# Mutating an antibody Fv against acetone carboxylase

Target, acetone carboxylase (possibly a single domain): MTAPVCSRAGCRDAATWLVRWRNPRIHSADRRKVWSACDAHVGYLRDYLAARDFPVEVVAYESGVAS

Starting heavy and light chains, each numbered sequentially: VH: QVQLVQSGAEVKKPGSSVKVSCKASGGTSRDLSIGWVRQAPGQGLEWVGSVSIYSGTTNYARKFQGRVTITADKSSNIAYMELTSLRFEDTAVYYCARQHNTPPGIVKNDYDDLVDVWGQGTTVTVSS VL: QSALTQPPSASGSPGQSVTISCTGTYNDIGGGASVSWYQQHAGKVPKLMIFEDDERPSGVPDRFSGSKSGNTASLTVSGLQAEDEADYYCSSLDISTRSLVFGGGTKLTVL

In silico complex, binder last:
Amino acid sequence: MTAPVCSRAGCRDAATWLVRWRNPRIHSADRRKVWSACDAHVGYLRDYLAARDFPVEVVAYESGVAS
Amino acid sequence: QVQLVQSGAEVKKPGSSVKVSCKASGGTSRDLSIGWVRQAPGQGLEWVGSVSIYSGTTNYARKFQGRVTITADKSSNIAYMELTSLRFEDTAVYYCARQHNTPPGIVKNDYDDLVDVWGQGTTVTVSS
Amino acid sequence: QSALTQPPSASGSPGQSVTISCTGTYNDIGGGASVSWYQQHAGKVPKLMIFEDDERPSGVPDRFSGSKSGNTASLTVSGLQAEDEADYYCSSLDISTRSLVFGGGTKLTVL
């Protein structure tokens, strides 16, 4: 299974990370949105969400764990 | 729970300006954005623009570009919408609402922008 | 003219189901922008009923549901009650301008 493409705008690299998050202002505690990220952008995407006080968890992308 | 309270009704002459305020309270946060939506009598909803309270970043609907200025005072959590060169067709109820955005240029294909909490509305009447 | 097209009216009897459509273009719904639905009773402020195509905010009954396929979103109100009589607006993002847009509204009558 081919890894998803990094979610960062303009990026075409394969993702090696999943960025799981929610906006607590509108989403229930069980809701999880997922961005995928390459090594170059995982920190940027996580920090973007964290700066907004959104719960965020970064996990490694592995075969059989899809977004 | 965020609540939005707007300034009172206004009666204005054509060619003048109006400035409506919107105070946010109760559960506000640093990512607070306020959108402005108007509704002319018997008509539908029309988005005017928005401001991020803490950054001051604005976005205006193209129809209003050049006539609208939306500002914010982050110390008091008040947003303002000023509309200039008023015309009779600007007669409407002007709502503020909490707006949720994904800022442009962050990720591809994430377009979940919406408004959820509404102020009570401010009636602006433009008449001679 | 509204960016999103809704039928101007819809009706149903108590206990029935009614579906209201909202059709956009490639610049909004068809481009992948999610859809929100708002209920507005006469003389009242709008209320968010559905967001992200099919999510309900806390306090909205599960008889309100949303769906989306292609350029078209739908709001379905099942178990219709007299209190559901209101105007309903869809909304989405115009991706090219990053402006929120609304449909023209649908007046729902409960017979």
């Amino acid at each position: 299974m081919t890894a998803p493409v990094c979610s960062r705008a303009g990026c075409r690299d394969a993702a090696t990370w999943l960025v799981r998050w929610r906006n607590p202002r509108i989403h229930s505690a069980d809701r999880r949105k997922v961005w995928s990220a390459c090594d170059a952008h995982v920190g940027y995407l996580r920090d973007y969400l964290a700066a907004r006080d959104f719960p965020v968890e970064v996990v490694a992308y592995e075969s059989g764990v899809a977004s | 729970q965020v609540q939005l309270v707007q300034s009172g009704a206004e009666v204005k002459k054509p060619g003048s300006s109006v400035k409506v305020s919107c105070k946010a309270s109760g559960g506000t946060s640093r990512d607070l954005s306020i959108g402005w939506v108007r509704q002319a009598p018997g008509q539908g909803l029309e988005w005017v623009g928005s401001v991020s309270i803490y950054s001051g970043t604005t976005n205006y609907a193209r129809k209003f570009q050049g006539r609208v200025t939306i500002t914010a005072d982050k110390s008091s959590n008040i947003a303002y919408m000023e509309l200039t060169s008023l015309r009779f067709e600007d007669t409407a109820v002007y709502y503020c609402a909490r707006q949720h955005n994904t800022p442009p240029g962050i990720v591809k294909n994430d377009y979940d922008d919406l408004v959820d909490v509404w102020g009570q509305g401010t009636t602006v009447t433009v008449s001679s | 003219q509204s960016a999103l097209t809704q039928p101007p009216s819809a009706s149903g009897s108590p206990g029935q189901s009614v579906t209201i459509s909202c059709t956009g273009t490639y610049n909004d719904i068809g481009g992948g922008a999610s859809v929100s639905w708002y209920q507005q009773h006469a003389g009242k402020v709008p209320k968010l009923m559905i967001f992200e195509d099919d999510e309900r905010p806390s306090g909205v009954p599960d008889r309100f549901s949303g769906s989306k396929s292609g350029n078209t979103a739908s709001l379905t109100v099942s178990g219709l009650q007299a209190e559901d009589e209101a105007d309903y607006y869809c909304s989405s993002l115009d991706i090219s301008t990053r402006s929120l847009v609304f449909g023209g509204g649908t007046k729902l009558t409960v017979l």

All structures and binding effects described here are inferred by computation, not observed in experiments.

## 1. Heavy P103S + K108H

In the starting design, our first reference, heavy P103 rests against target Y48. Heavy K108 lies along target S7 and hydrogen-bonds to the backbone of target C6, S7 and C11.

The modelled interaction gets stronger, and this mutant becomes the reference. H108 keeps the C6 and S7 bonds, gives up C11 and adds contact with target A9, while S103 only grazes target W35 and Y48. Histidine may suit this loop by combining a flat surface with a hydrogen-bond donor, but neither mutation can be credited alone.

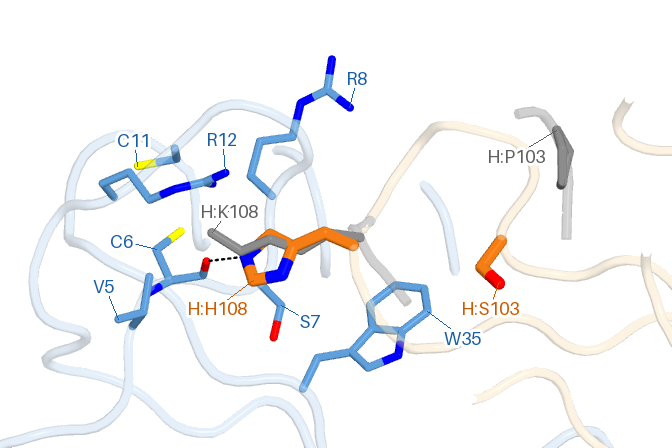
Heavy P103S + K108H near target C6, S7, C11 and W35, with old side chains gray, new ones orange and target residues blue. The close-ups each come from a single predicted structure, whose polar contacts are dashed; the discussion ignores those that don't recur across predictions.

## 2. Heavy V107M

Heavy V107 sits against target S7 and W35. With methionine here, the modelled interaction gets much weaker.

M107 keeps those contacts and also reaches target L45, so added contact is no guarantee of improvement. The site probably favors a compact side chain.

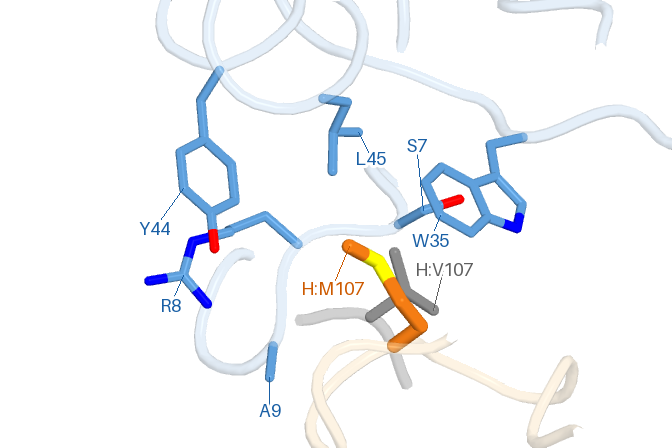
Heavy V107M among target S7, W35 and L45.

## 3. Light E52N

Light E52 hydrogen-bonds to target H27 and forms salt bridges with target R31 and K33. The mutation leaves the modelled interaction much weaker.

N52 hardly reaches any of them. Shorter and neutral, asparagine presumably cannot replace a carboxylate between positive side chains.

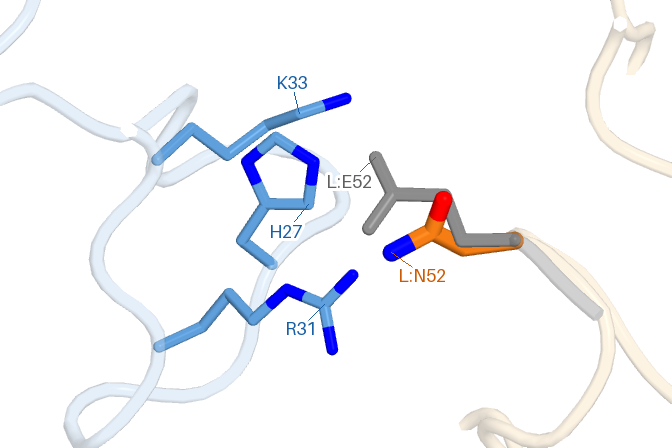
Light E52N beside target H27, R31 and K33.

## 4. Heavy S29G

Heavy S29, in CDR-H1, hydrogen-bonds to target R25. The modelled interaction is about the same with glycine, and the reference stays.

That bond disappears, heavy R30 gains one to the backbone of target A51, and heavy R98 comes close to the similarly charged R25. Either these changes offset each other or the serine contributes little.

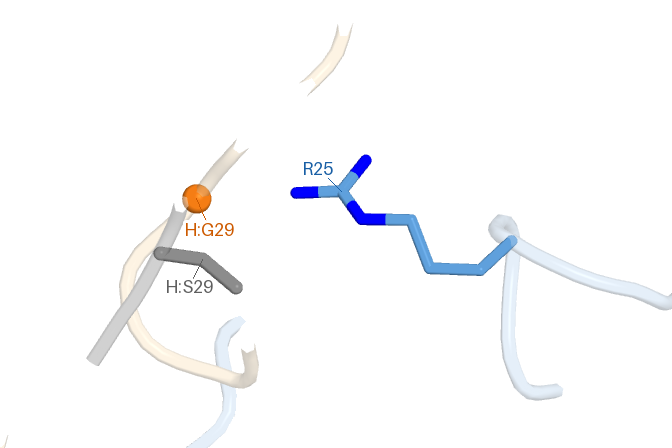
Heavy S29G next to target R25.

## 5. Heavy D116V + light E52D

Heavy D116 only brushes target R25 and I26, whereas light E52 engages target H27, R31 and K33. Together, the mutations make the modelled interaction much weaker.

The mutant cannot be placed reliably on the target, so its contacts are unknown. Aspartate keeps the charge but may lack the reach of glutamate, although D116V could also be responsible.

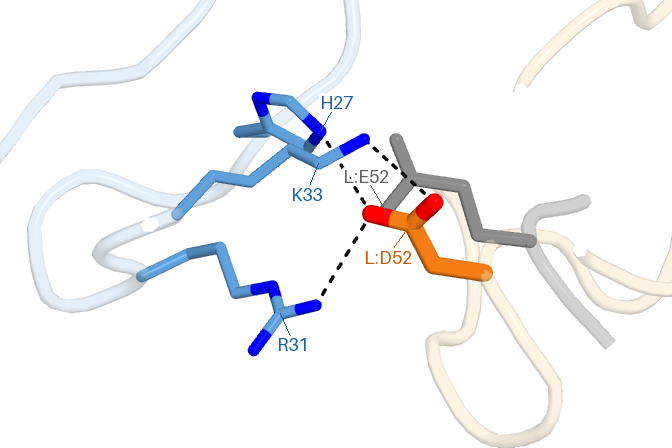
Light E52D with target H27, R31 and K33.

## 6. Heavy L114F

Heavy L114, in CDR-H3, makes only glancing contact with target I26. Phenylalanine gives a stronger modelled interaction and is carried into the new reference.

F114 settles against I26. Its broader ring likely covers a hydrophobic side chain that leucine left partly exposed.

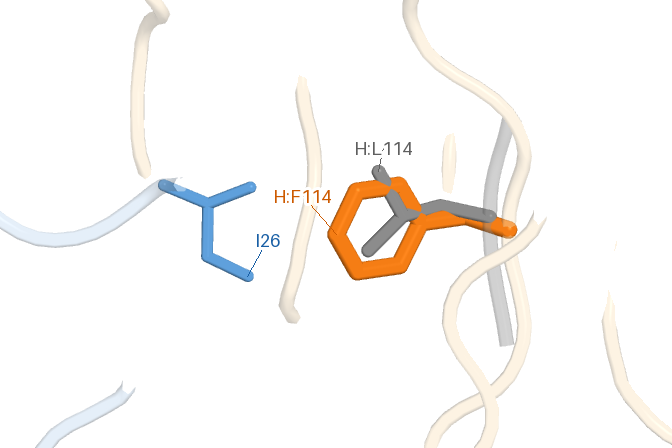
Heavy L114F beside target I26.

## 7. Light E52H

Light E52 lies against target H27 and K33, with a hydrogen bond to H27 and salt bridges to target R31 and K33. The modelled interaction becomes much weaker with histidine.

H52 touches H27 and R31, but the hydrogen bond and salt bridges are gone, and light F51 loses contact with H27. As with asparagine, the missing negative charge is the likely cause.

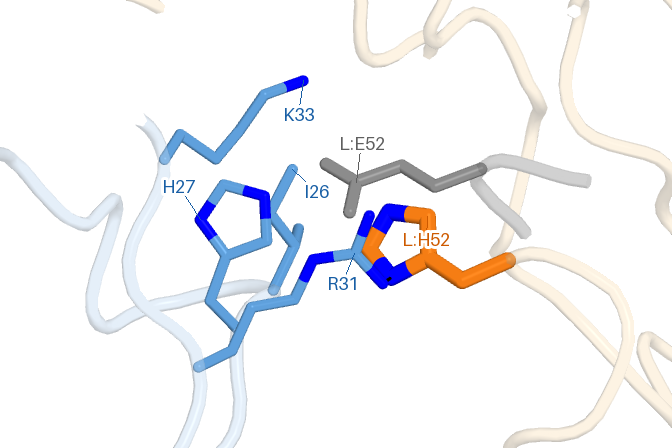
Light E52H near target I26, H27, R31 and K33.

## 8. Heavy H108F

Heavy H108 contacts target S7 and A9 and hydrogen-bonds to the backbone of target C6 and S7. This mutant has a much weaker modelled interaction.

F108 retains only the backbone-to-backbone bond with S7. Phenylalanine offers a ring but no side-chain donor, which suggests that polar bonding to this target loop matters more than aromatic surface.

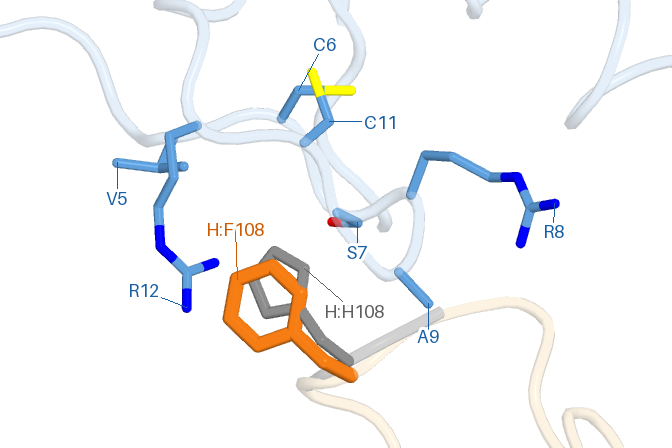
Heavy H108F at the target loop containing C6, S7 and A9.

## 9. Heavy T102P + P104S

Heavy T102 leans on target W35, while heavy P104 has no lasting target contact. The modelled interaction gets weaker, so the pair is dropped.

P102 touches target W21 and makes a backbone hydrogen bond to target Y48, S104 stays uninvolved, and heavy S29 loses its bond to target R25. These contacts do not clearly explain the result. Moving a proline may alter the shape of CDR-H3, but this mutant cannot show which mutation is costly.

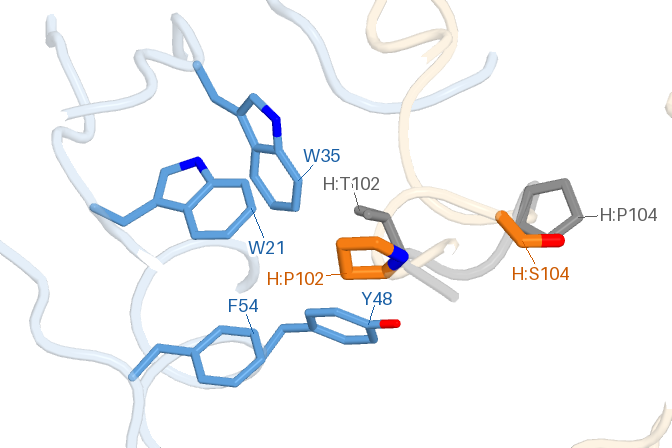
Heavy T102P + P104S near target W21, W35 and Y48.

## 10. Heavy H108S

Heavy H108 bonds to the backbone of target C6 and S7 and rests against target S7 and A9. Serine makes the modelled interaction weaker.

Only the backbone bond to S7 survives at this position, and heavy D110 loses its packing against target W35. Serine can donate a hydrogen bond, but is probably too short to reach C6.

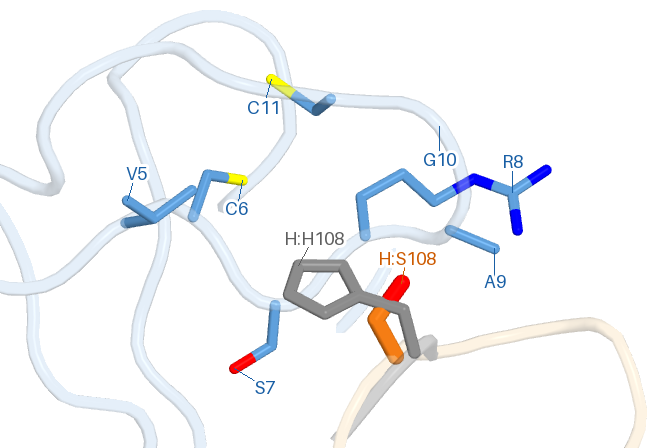
Heavy H108S alongside target C6, S7 and A9.

## 11. Heavy V107Y

The small, branched heavy V107 touches target S7 and W35. Exchanging it for tyrosine yields a much weaker modelled interaction.

Y107 touches the same residues, but its neighbors suffer: heavy H108 loses its C6 bond and A9 contact, and heavy T102 leaves W35. Taken with methionine, this suggests that extra bulk here disturbs the seating of CDR-H3.

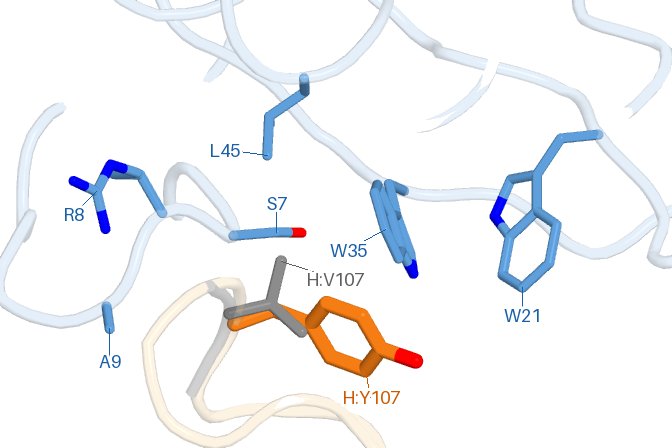
Heavy V107Y among target S7, A9 and W35.

## 12. Heavy I106S

Heavy I106 nestles against target W35 and Y48, and its backbone hydrogen-bonds to target R8 and A9. In the mutant, the modelled interaction is much weaker.

S106 preserves the backbone bonds and the Y48 contact but loses W35. A small polar group is probably a poor filler for this aromatic surface, even with the backbone in place.

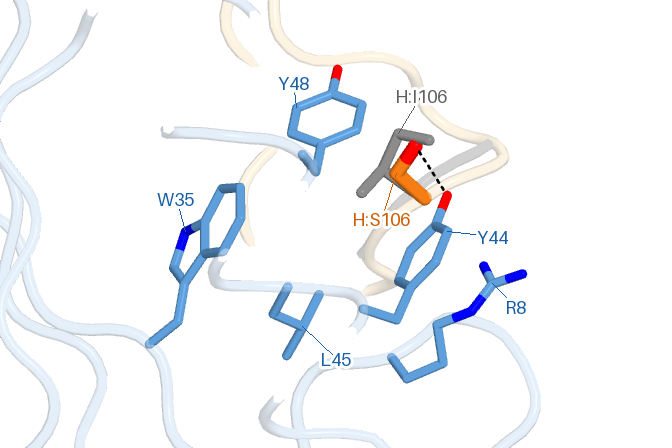
Heavy I106S near target R8, W35, Y44 and Y48.

## 13. Heavy T102P

Heavy T102, which contacts target W35, now changes while heavy P104 is retained. The modelled interaction gets stronger, and the mutant takes over as the reference.

P102 only skims target K33 and W35. Elsewhere, heavy S29 and D31 release target R25, D31 forms a salt bridge with target R52, and light E55 gains a hydrogen bond to target S28. Proline may act indirectly by restricting the loop's shape. The comparison with mutant 9 points to P104S as the costly mutation in that pair.

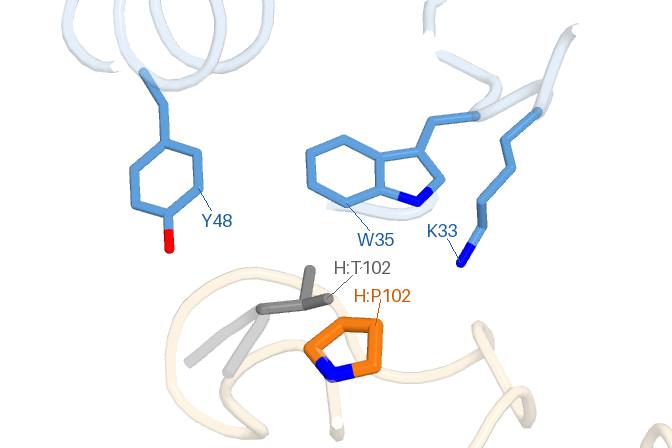
Heavy T102P beside target K33, W35 and Y48.

## 14. Heavy P104R + D112N

Heavy P104 just grazes target A9, and heavy D112 forms a salt bridge with target K33. The pair makes the modelled interaction much weaker.

Neither new residue holds a lasting target contact, and heavy H108 and N109 lose hydrogen bonds to target C11 and S7, respectively. Neutralizing a partner of K33 and removing a loop-shaping proline are both plausible causes, and they cannot be separated here.

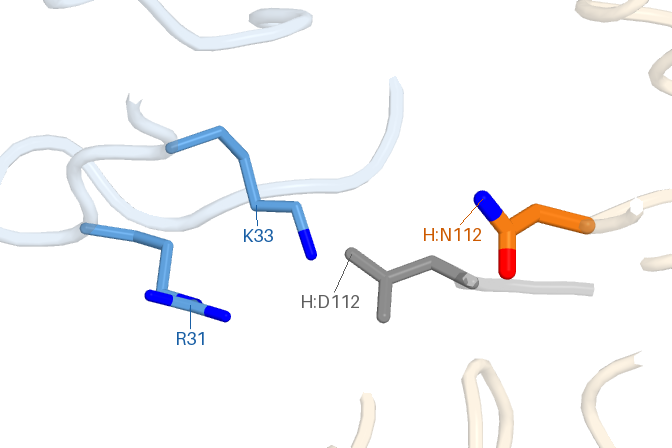
Heavy D112N near target R31 and K33.

## 15. Heavy H108F

In the current reference, heavy H108 bonds to the backbone of target C11 as well as C6 and S7, and touches target A9. Phenylalanine again leaves the modelled interaction much weaker.

F108 keeps its contact and backbone bond with S7 but loses C6, C11 and A9. Seeing this in a second background supports the need for a side-chain donor.

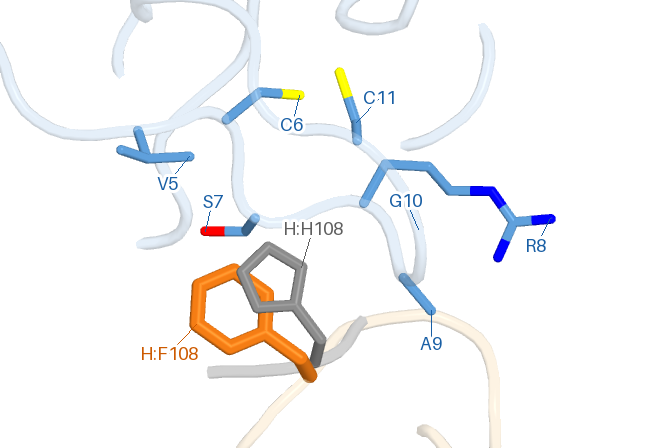
Heavy H108F against target C6, S7, A9 and C11.

## 16. Heavy H108V + D110G

Heavy H108 grips the target loop from C6 to C11, while heavy D110 forms a salt bridge with target K33 and a hydrogen bond to target W35. The modelled interaction gets much weaker.

V108 keeps only the S7 backbone bond, G110 has no stable contact, and the antibody shifts on the target. Losing polar anchors at both positions probably loosens the loop, though the share of each is unknown.

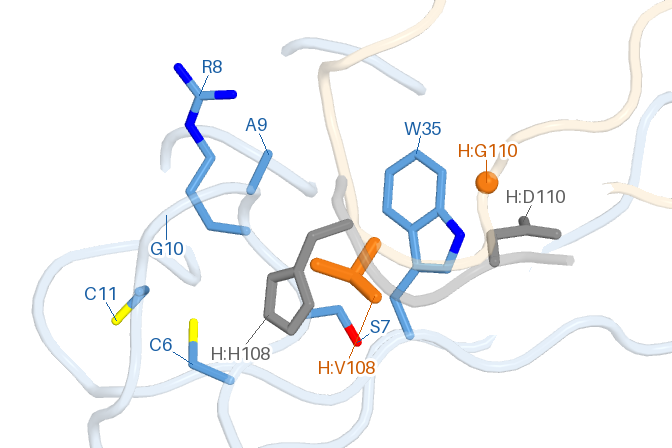
Heavy H108V + D110G near target C6, S7, C11 and W35.

## 17. Heavy H100M

Heavy H100 sits against target I26. Methionine produces a much weaker modelled interaction.

M100 merely brushes target N23 and I26, and heavy I106 loses target W35, although heavy S103 gains contact there. The rigid ring may both cover I26 and support CDR-H3 in a way that a flexible chain cannot.

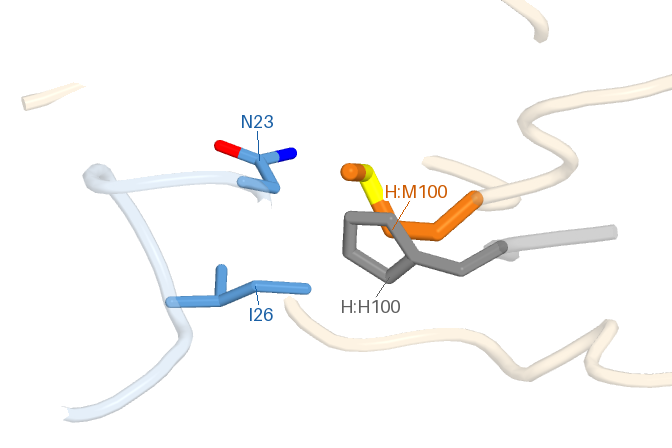
Heavy H100M beside target N23 and I26.

## 18. Heavy I106F + H108W

Heavy I106 contacts target W35, Y44 and Y48 and bonds through its backbone to target R8 and A9. Heavy H108 bonds to the backbone of target C6, S7 and C11. With both mutated, the modelled interaction is much weaker.

F106 only grazes A9, W108 merely rests on S7, and the hydrogen bonds at both positions vanish. The larger rings probably keep the two backbones apart, though either mutation could dominate.

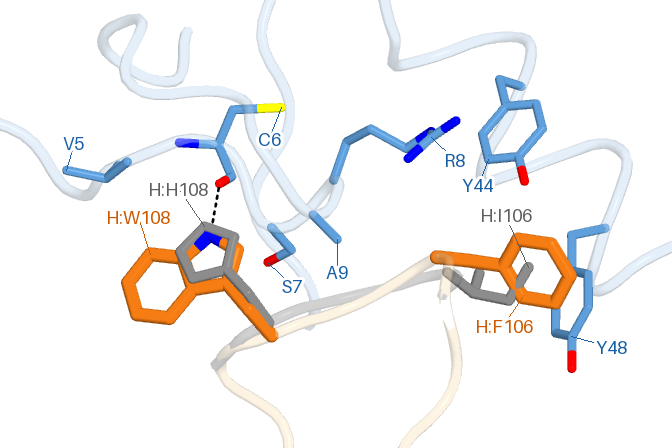
Heavy I106F + H108W near target S7, A9, Y44 and Y48.

## The resulting design

The best design is mutant 13, carrying heavy T102P + P103S + K108H + L114F. Its modelled interaction is much stronger than that of the start, and its interface is predicted with confidence.

Final sequences: VH: QVQLVQSGAEVKKPGSSVKVSCKASGGTSRDLSIGWVRQAPGQGLEWVGSVSIYSGTTNYARKFQGRVTITADKSSNIAYMELTSLRFEDTAVYYCARQHNPSPGIVHNDYDDFVDVWGQGTTVTVSS VL: QSALTQPPSASGSPGQSVTISCTGTYNDIGGGASVSWYQQHAGKVPKLMIFEDDERPSGVPDRFSGSKSGNTASLTVSGLQAEDEADYYCSSLDISTRSLVFGGGTKLTVL

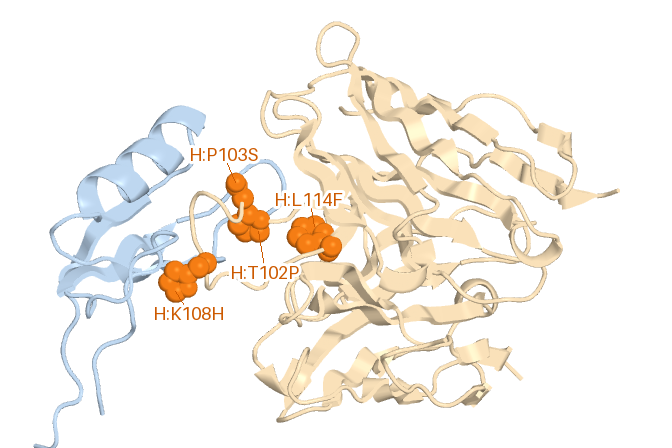
The whole final complex, with the target pale blue, the antibody pale orange and side chains that differ from the start as orange spheres.

## What this target wants

The predictions favor a heavy CDR-H3 whose residues 105 to 109 hydrogen-bond along the target loop from C6 to C11. Heavy 108 needs a donor that reaches the target backbone, as histidine does and phenylalanine and serine do not. Heavy I106 supplies hydrophobic contact with target W35, Y44 and Y48, while heavy 107 does best as a compact valine.

Target K33 and R31 call for acidic partners. Glutamate at light 52 has the clearest support, while heavy D110 and D112 were changed only in pairs. Around target I26, the predictions favor rings, with histidine at heavy 100 and phenylalanine at heavy 114. Prolines at heavy 102 and 104 appear useful, probably for loop shape, whereas heavy 29 tolerates glycine.

The changes to avoid, by these predictions, are added bulk at heavy 107, a small polar residue at heavy 106, loss of the heavy 108 side-chain bonds and loss of negative charge facing target R31 and K33.